# Designing a minibinder for a Corallococcus DUF11 protein

The target is a DUF11 domain-containing protein from Corallococcus, and the sequence used may cover just one of its domains. The binder is a 66-residue miniprotein. All structures and binding effects described here are computed, and none has been measured.

Target sequence: MLSPWADGNGIGDACEVSGTVDVALTVTASPSPALVGTPVVYTFGLSQAGSRAEPEVVLTADLPEEAEYVSVTSSQGQCAHFEETLVCTLGAMAPSASASVGVTLRPRVPGSFSYEARVTTSLLETSESNNEAPAEVEALCESDAQLCARLMKTCGAVSATDNCGVARSVASCGTCSTGQSCNSSNVCE

Starting binder: QSYEERFEELYKELEKKGKAEIKRVDFTSNGKTEDVPAIIYEDKKKKKKLFPIGPMSRFFILRPLQ

This is the structural model for those sequences.
């Protein structure tokens, strides 16, 4: 083959590309499970296990309607958020490099649900490999003890609305130490 | 070529390939979040992409689609 772009190996510059790009995606949530109305941080870990640098790494997440988006952080690059879509352009990842994106959500409802994040790369644009991670969301209504703690009640019976909007009747938020009694605000004095 | 001209060219190209709209988005860089204009693009496979823009160069963080 005789090409004006050949560099002496008989193949043009388009054939000089060698090596692989393999960006793996993981996710962890903290806390899990979470209380409705409190923030949860989803930490997405990206690692480049390929042999060649990838110049354009993009993380995209389809955020759940069941949670409020609060904020995002990234170890590199930048992020944009609109409604249920988050896109982070992380730039280059060399072999063995890692990057992270922390997404803070606040669940609106109790239950179990999930959302997906995926990585795309310029050199692997058509790949549909395992560059996706489902993020699990488990959200709870508070227990009696958690309700008492949130309201700063330490004794006696308490009636209040919990974090899920449910009317609760707690038989006792605790008992007072010797020499104290439970006042009308359910605090030991 | 100015960033505004590159943005307009990108919008026209995206509009040919799929559905494109201009909306304001939350843009986070260097630990700071701003409300900036962006192209919201949905391709024919219903995958969404965001192309934030602004009067300053630091807002052009995504590359144009081919």
């Amino acid at each position: 083959m005789l090409s004006p772009w050949a560099d002496g190996n008989g193949i043009g510059d388009a054939c000089e590309v060698s090596g692989t790009v393999d960006v793996a995606l993981t996710v962890t949530a903290s806390p899990s499970p979470a209380l409705v109305g409190t923030p949860v941080v989803y930490t997405f870990g990206l690692s480049q296990a390929g042999s060649r640098a990838e110049p354009e790494v993009v993380l995209t997440a389809d955020l759940p309607e069941e949670a409020e988006y609060v904020s995002v952080t990234s170890s590199q690059g930048q992020c944009a958020h609109f409604e249920e879509t988050l896109v982070c352009t992380l730039g280059a990842m060399a072999p063995s490099a890692s990057a992270s994106v922390g997404v803070t959500l606040r669940p609106r409802v109790p239950g179990s649900f999930s959302y997906e994040a995926r990585v795309t790369t310029s050199l692997l644009e058509t790949s549909e490999s395992n560059n996706e991670a489902p993020a699990e969301v488990e959200a709870l209504c508070e227990s009696d003890a958690q309700l008492c703690a949130r309201l700063m009640k330490t004794c006696g019976a308490v009636s209040a609305t919990d974090n899920c909007g449910v009317a609760r009747s707690v038989a006792s938020c605790g008992t007072c130490s010797t020499g104290q009694s439970c006042n009308s605000s359910n605090v030991c004095e | 070529q100015s960033y505004e001209e590159r943005f307009e060219e990108l919008y026209k190209e995206l509009e040919k390939k799929g559905k494109a709209e201009i909306k304001r988005v939350d843009f986070t860089s260097n630990g700071k979040t701003e409300d900036v204009p962006a192209i919201i693009y949905e391709d024919k496979k219903k995958k969404k992409k965001l192309f934030p823009i602004g009067p300053m160069s630091r807002f052009f963080i995504l590359r144009p689609l081919q």

The site lies on the target's β-strands and their adjoining loops. The starting binder's first strand pairs with a target strand through backbone hydrogen bonds, from binder Asp26 to target His81 and from binder Thr28 to target Cys79. Binder Lys23, Val25 and Ile40 gather around target Phe82, while binder Leu50 rests on target Ala80, His81, Thr85 and Val87.

Each variant is made from the running best and compared with it.

## 1. Position 55

The first variant has methionine in place of Pro55, a binder loop residue with no steady target contact.

It is predicted to boost binding greatly and becomes the running best. Met55 lies against target Gln78, Cys79, Val87 and Thr89, and the binder repositions, with its Lys48 forming a salt bridge to target Glu83. The long, flexible side chain probably covers a patch that proline cannot reach.

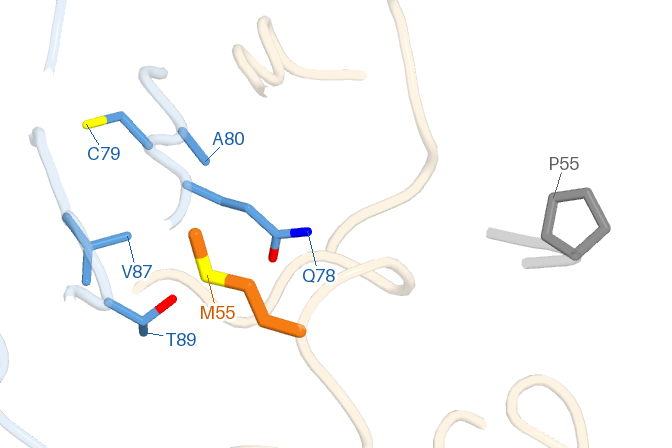
Methionine (orange) in place of Pro55 (gray, old binder overlaid), with target Gln78, Cys79, Ala80, Val87 and Thr89 in blue. Each close-up shows one of several predicted models, with close polar atoms joined by dashes; some don't hold up in repeat predictions, and the text doesn't count them.

## 2. Position 60

Valine goes in place of Phe60, which sits in the binder's second helix without a lasting hold on the target.

The variant is a poorer predicted binder and is dropped. Val60 makes no steady contact either, the binder moves, and the salt bridge from its Lys48 to target Glu83 disappears. The cost seems to be indirect.

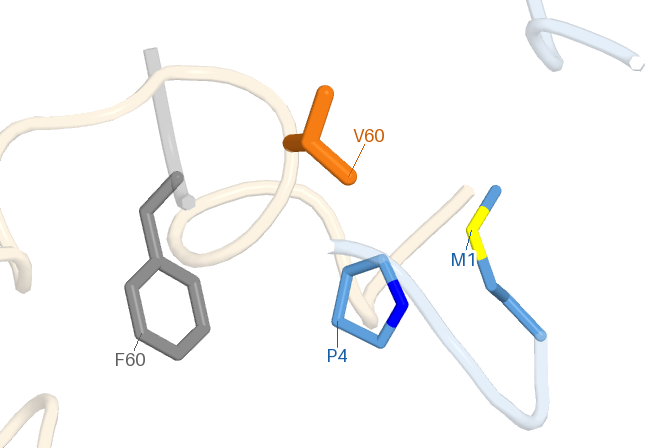
Valine in place of Phe60, old binder overlaid, near target Met1 and Pro4.

## 3. Position 52

This variant puts glycine in place of Pro52, which touches target Ala80 from the binder's third strand.

It underperforms in silico. Gly52 loses that contact, and as the binder shifts, its Leu50 leaves target Ala80 and His81 and its Lys23 leaves Phe82. Proline likely supplies both a small nonpolar surface and a stiff backbone, so it stays.

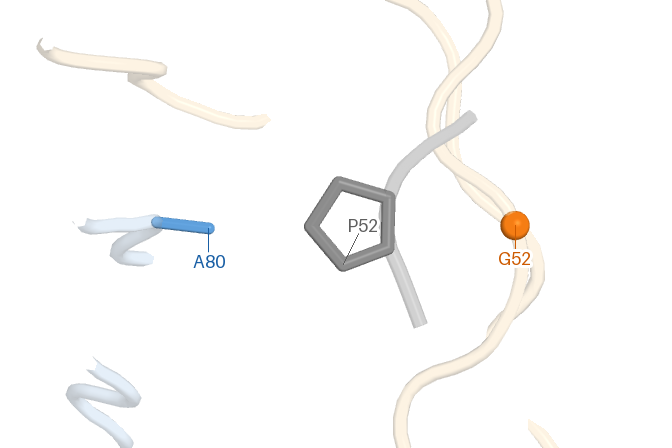
Glycine in place of Pro52, beside target Ala80.

## 4. Positions 26, 60 and 64

Three mutations come together: glutamate in place of Asp26, valine in place of Phe60 and leucine in place of Pro64. Asp26 has a backbone pairing and a further hydrogen bond with target His81, while the two helix residues have no steady contacts.

The combination is predicted to be advantageous and becomes the running best. Glu26 keeps only the backbone pairing, Val60 meets target Glu56 and Thr89, and Leu64 reaches Val87. Drawing the helix into the interface may explain the gain, though no single mutation can be credited. Val60, unfavorable alone, evidently depends on its context.

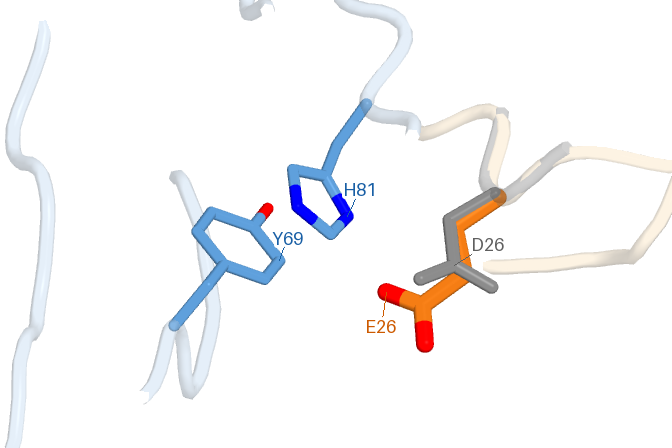
Glutamate in place of Asp26, with target Tyr69 and His81.

## 5. Positions 26 and 55

Two starting residues return, with aspartate in place of Glu26 and proline in place of Met55. Glu26 pairs with the backbone of target His81, and Met55 touches Gln78, Cys79, Val87 and Thr89.

Predicted binding falls sharply, and neither mutation is kept. Asp26 regains its extra hydrogen bond, but Pro55 holds nothing. Binder Met56 takes over Gln78 and Thr89, while binder Val60 and Leu64 lose Thr89 and Val87, respectively. Given variant 1, removing Met55 is the likelier cause.

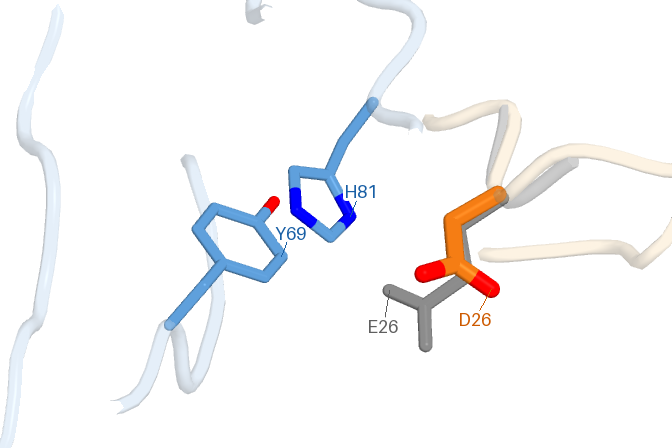
Aspartate in place of Glu26, with target Tyr69 and His81.

## 6. Position 25

Here the binder's first strand carries lysine in place of Val25, which rests against target Phe82.

The mutation is predicted to be severely damaging. Lys25 still touches Phe82, but the backbone bond from binder Glu26 to target His81 breaks, and binder Phe27 slides from Gln78 to Ala80, His81 and Phe82. Compact, strand-favoring valine probably holds this pairing in line better than a long, charged side chain.

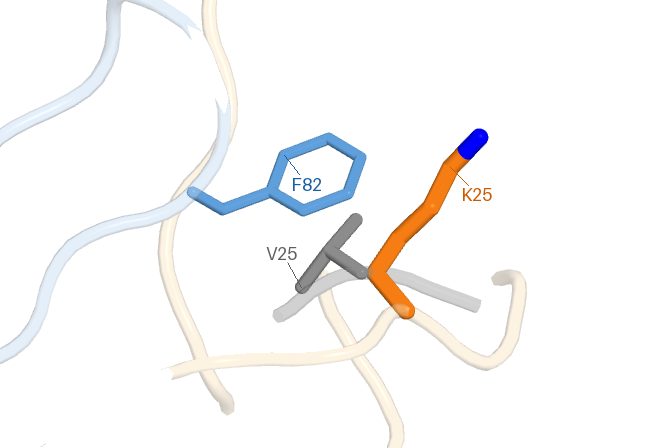
Lysine in place of Val25, old binder overlaid, beside target Phe82.

## 7. Position 63

The second helix receives isoleucine in place of Arg63. The arginine touches target Val58 and hydrogen-bonds to the backbone of Thr121 and Ser122.

This variant outperforms the running best in silico and replaces it. Ile63 gives up those bonds and settles against target Val58 and Thr120, while binder Glu26 gains a hydrogen bond to His81. Nonpolar contact with the valine and threonine methyl groups may be worth more than polar bonds that compete with water.

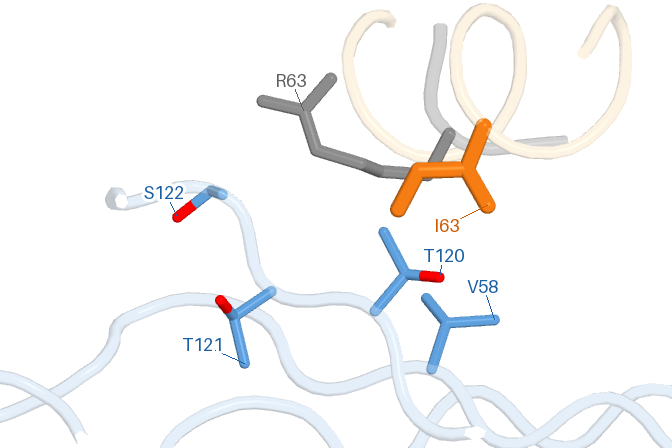
Isoleucine in place of Arg63, with target Val58, Thr120, Thr121 and Ser122.

## 8. Position 55

The mutation is glutamate in place of Met55, which now spans target Gln78, Cys79, Ala80, Val87 and Thr89.

The result is a far poorer predicted binder and is discarded. Glu55 finds no steady partner, and binder Leu50 and Pro52 both lose Ala80 as the binder moves. A new salt bridge from binder Lys23 to target Glu83 does not compensate. This uncharged patch probably offers a carboxylate little in return for shedding its water.

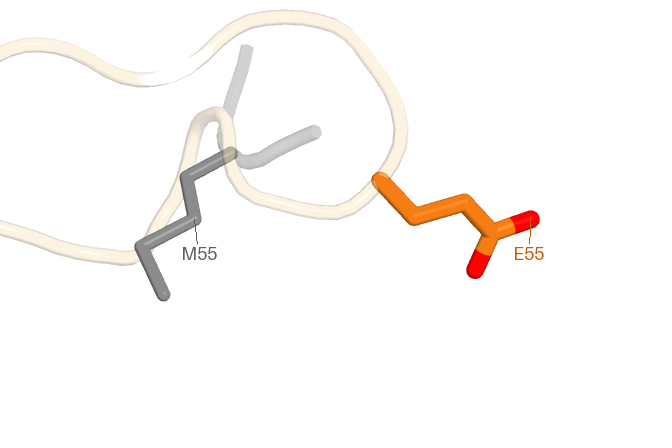
Glutamate in place of Met55, old binder overlaid, with no target residue near enough to show.

## 9. Position 40

On the binder's second strand, alanine goes in place of Ile40, a neighbor of target Phe82.

This is predicted to diminish binding greatly, so isoleucine stays. Ala40 falls short of the ring, the binder shifts, and its Leu50 loses target Ala80 and Thr85. The smaller residue likely leaves a gap in the nonpolar cluster around Phe82.

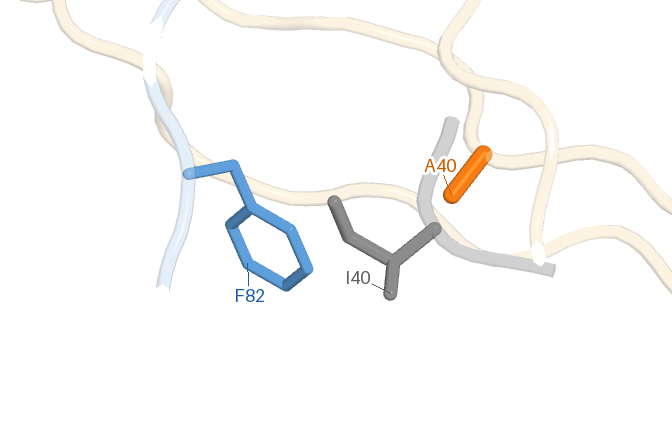
Alanine in place of Ile40, with target Phe82.

## 10. Positions 24 and 26

This variant combines isoleucine in place of Arg24 with serine in place of Glu26. Arg24 only grazes target Phe82, while Glu26 has both the backbone pairing and the extra hydrogen bond with His81.

It underperforms badly in silico and is set aside. Ile24 remains marginal, and Ser26 keeps only the backbone pairing. Binder Met55 loses target Cys79 and Ala80, and binder Phe59 loses Ser122. The interface seems to loosen well beyond the mutated strand, but the two effects cannot be separated.

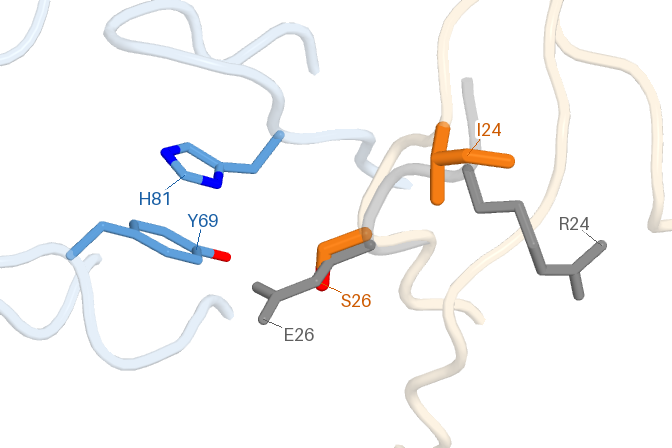
Serine in place of Glu26 and isoleucine in place of Arg24, with target Tyr69 and His81.

## 11. Positions 40 and 59

The binder takes phenylalanine in place of Ile40 and asparagine in place of Phe59. The old residues touch target Phe82 and Ser122, respectively.

The pair is predicted to be highly damaging and is not kept. Phe40 still meets Phe82, but Asn59 has no steady contact, and the repositioned binder's Leu50 loses target Ala80, Phe82 and Thr85. The larger ring may crowd the cluster, although the loss at position 59 could also contribute.

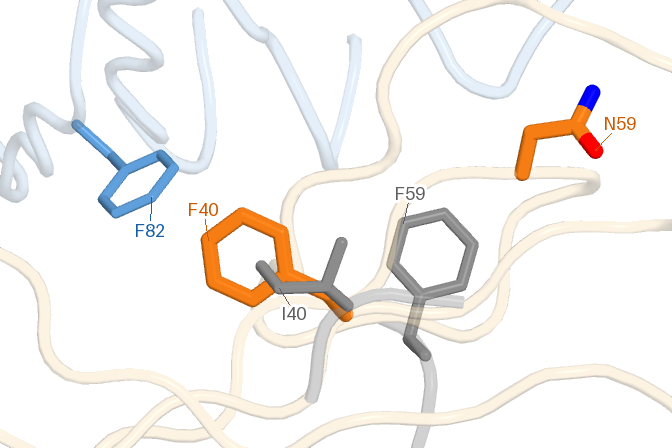
Asparagine in place of Phe59 and phenylalanine in place of Ile40, old binder overlaid, with target Phe82.

## 12. Positions 55, 59 and 63

This variant has leucine in place of Met55, leucine in place of Phe59 and arginine in place of Ile63. Met55 covers the target patch from Gln78 to Thr89, Phe59 touches Ser122, and Ile63 touches Val58 and Thr120.

The set is predicted to be tolerated, with no clear gain, so the running best stands. Leu55 retains only Gln78 and Thr89, and Leu59 just brushes Ser122. Arg63 touches Thr120 and bonds again to the Thr121 and Ser122 backbone, while binder Ser57 gains hydrogen bonds to target Glu56. These polar gains may offset the reduced nonpolar contact.

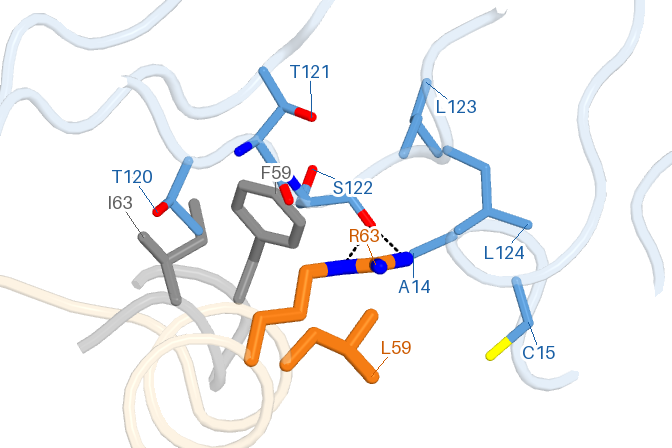
Arginine in place of Ile63 and leucine in place of Phe59, old binder overlaid, with target residues including Thr120, Thr121 and Ser122.

## 13. Position 28

The first strand receives glutamate in place of Thr28, which touches target Val72 and pairs with the backbone of Cys79.

Predicted binding drops steeply, and threonine stays. Glu28 preserves both contacts, yet the binder shifts, its Met55 loses Cys79 and Ala80, and its Glu26 loses the extra bond to His81. The local contacts do not explain this, but threonine's preference for strands may help steady the pairing.

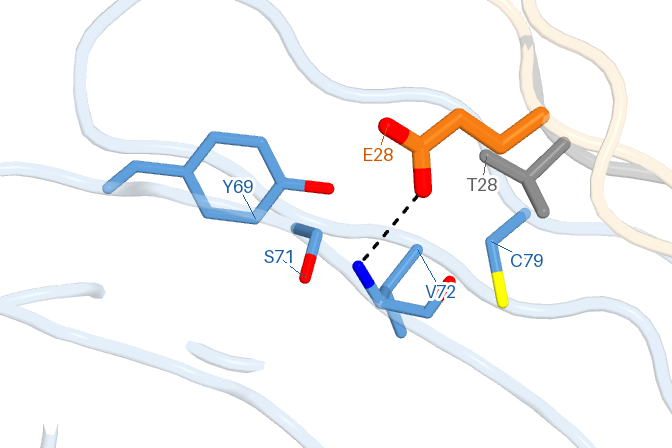
Glutamate in place of Thr28, with target Tyr69, Ser71, Val72 and Cys79.

## 14. Positions 54 and 59

The mutations are glutamate in place of Gly54, a loop residue at the fringe of target Gln78, and lysine in place of Phe59, which touches Ser122.

The variant is a better predicted binder and becomes the running best. Glu54 stays peripheral, while Lys59 lies along target Pro55, Glu56 and Ser122. Binder Lys47 gains a salt bridge to target Asp62, though binder Glu26 loses its extra bond to His81. Lysine's length and charge plausibly suit the acidic loop, but neither mutation is tested alone.

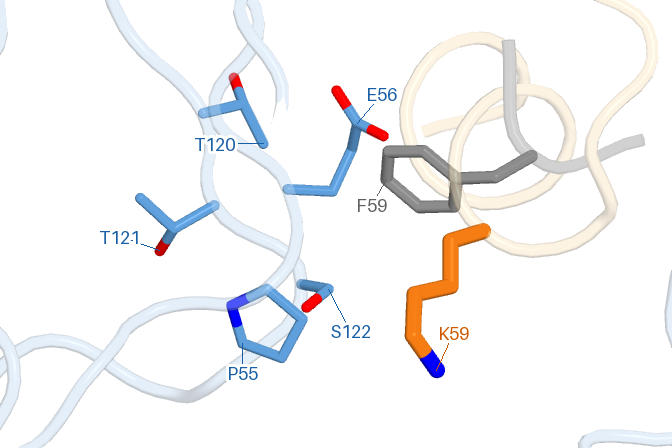
Lysine in place of Phe59, with target Pro55, Glu56, Thr120, Thr121 and Ser122.

## 15. Position 55

The sole mutation is leucine in place of Met55, which contacts target Gln78, Cys79, Ala80, Val87 and Thr89.

It is predicted to diminish binding severely and is dropped. Leu55 makes no steady contact, and the salt bridge from binder Lys47 to target Asp62 is lost, although binder Glu26 recovers its extra bond. Shorter, branched leucine seems to fit this patch less well. It also covers less of it in variant 12, where the accompanying mutations may compensate.

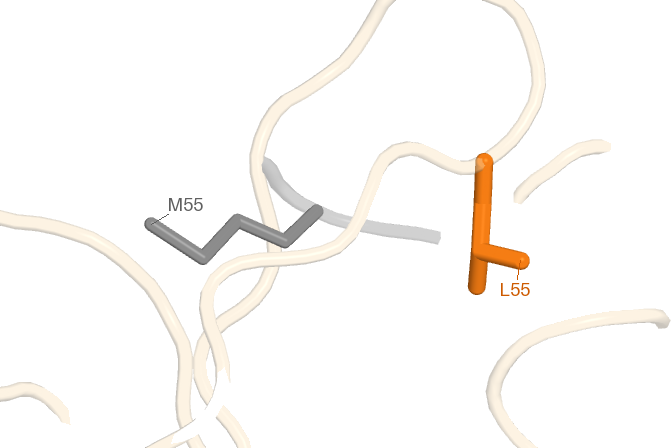
Leucine in place of Met55, old binder overlaid, with no target residue close enough to draw.

## The final design

Variant 14 is the overall best, a far better predicted binder than the start, and its interface is modelled with confidence. It carries the mutations from variants 1, 4, 7 and 14: Glu26, Glu54, Met55, Lys59, Val60, Ile63 and Leu64.

Final binder: QSYEERFEELYKELEKKGKAEIKRVEFTSNGKTEDVPAIIYEDKKKKKKLFPIEMMSRKVILILLQ

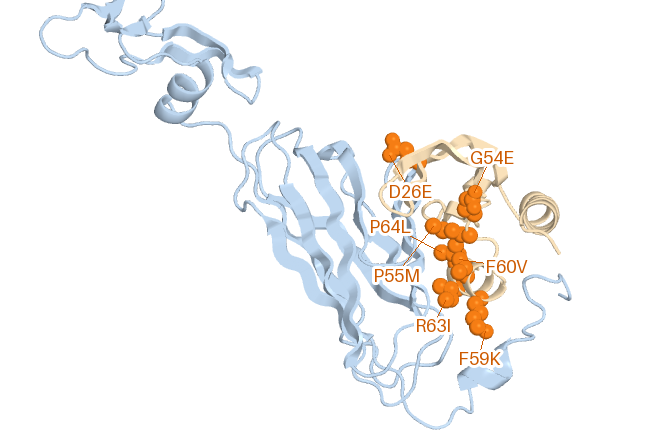
The final complex, with the target pale blue, the binder pale orange and side chains that differ from the start as orange spheres.

## What the target wants

The predictions favor a binder whose positions 26 and 28 pair with the backbone of target His81 and Cys79, with strand-favoring valine at 25 and threonine at 28. Target Phe82 and Ala80 suit a close-fitting nonpolar group of binder Val25, Ile40, Leu50 and Pro52. The clearest gain comes from methionine at binder position 55, stretching across the target patch of Gln78, Cys79, Ala80, Val87 and Thr89.

In the second helix, the predictions favor isoleucine at 63 against target Val58 and Thr120. Binder Lys59 near target Glu56, Val60 near Thr89 and Leu64 on Val87 are supported only as parts of combinations.

They argue against lysine at binder position 25, glutamate at 28, shrinking 40 or 52, and proline, glutamate or a lone leucine substitution at 55. A bulky ring at 40 is also suspect. An added salt bridge or hydrogen bond is not expected to rescue a design that loses the central nonpolar contacts.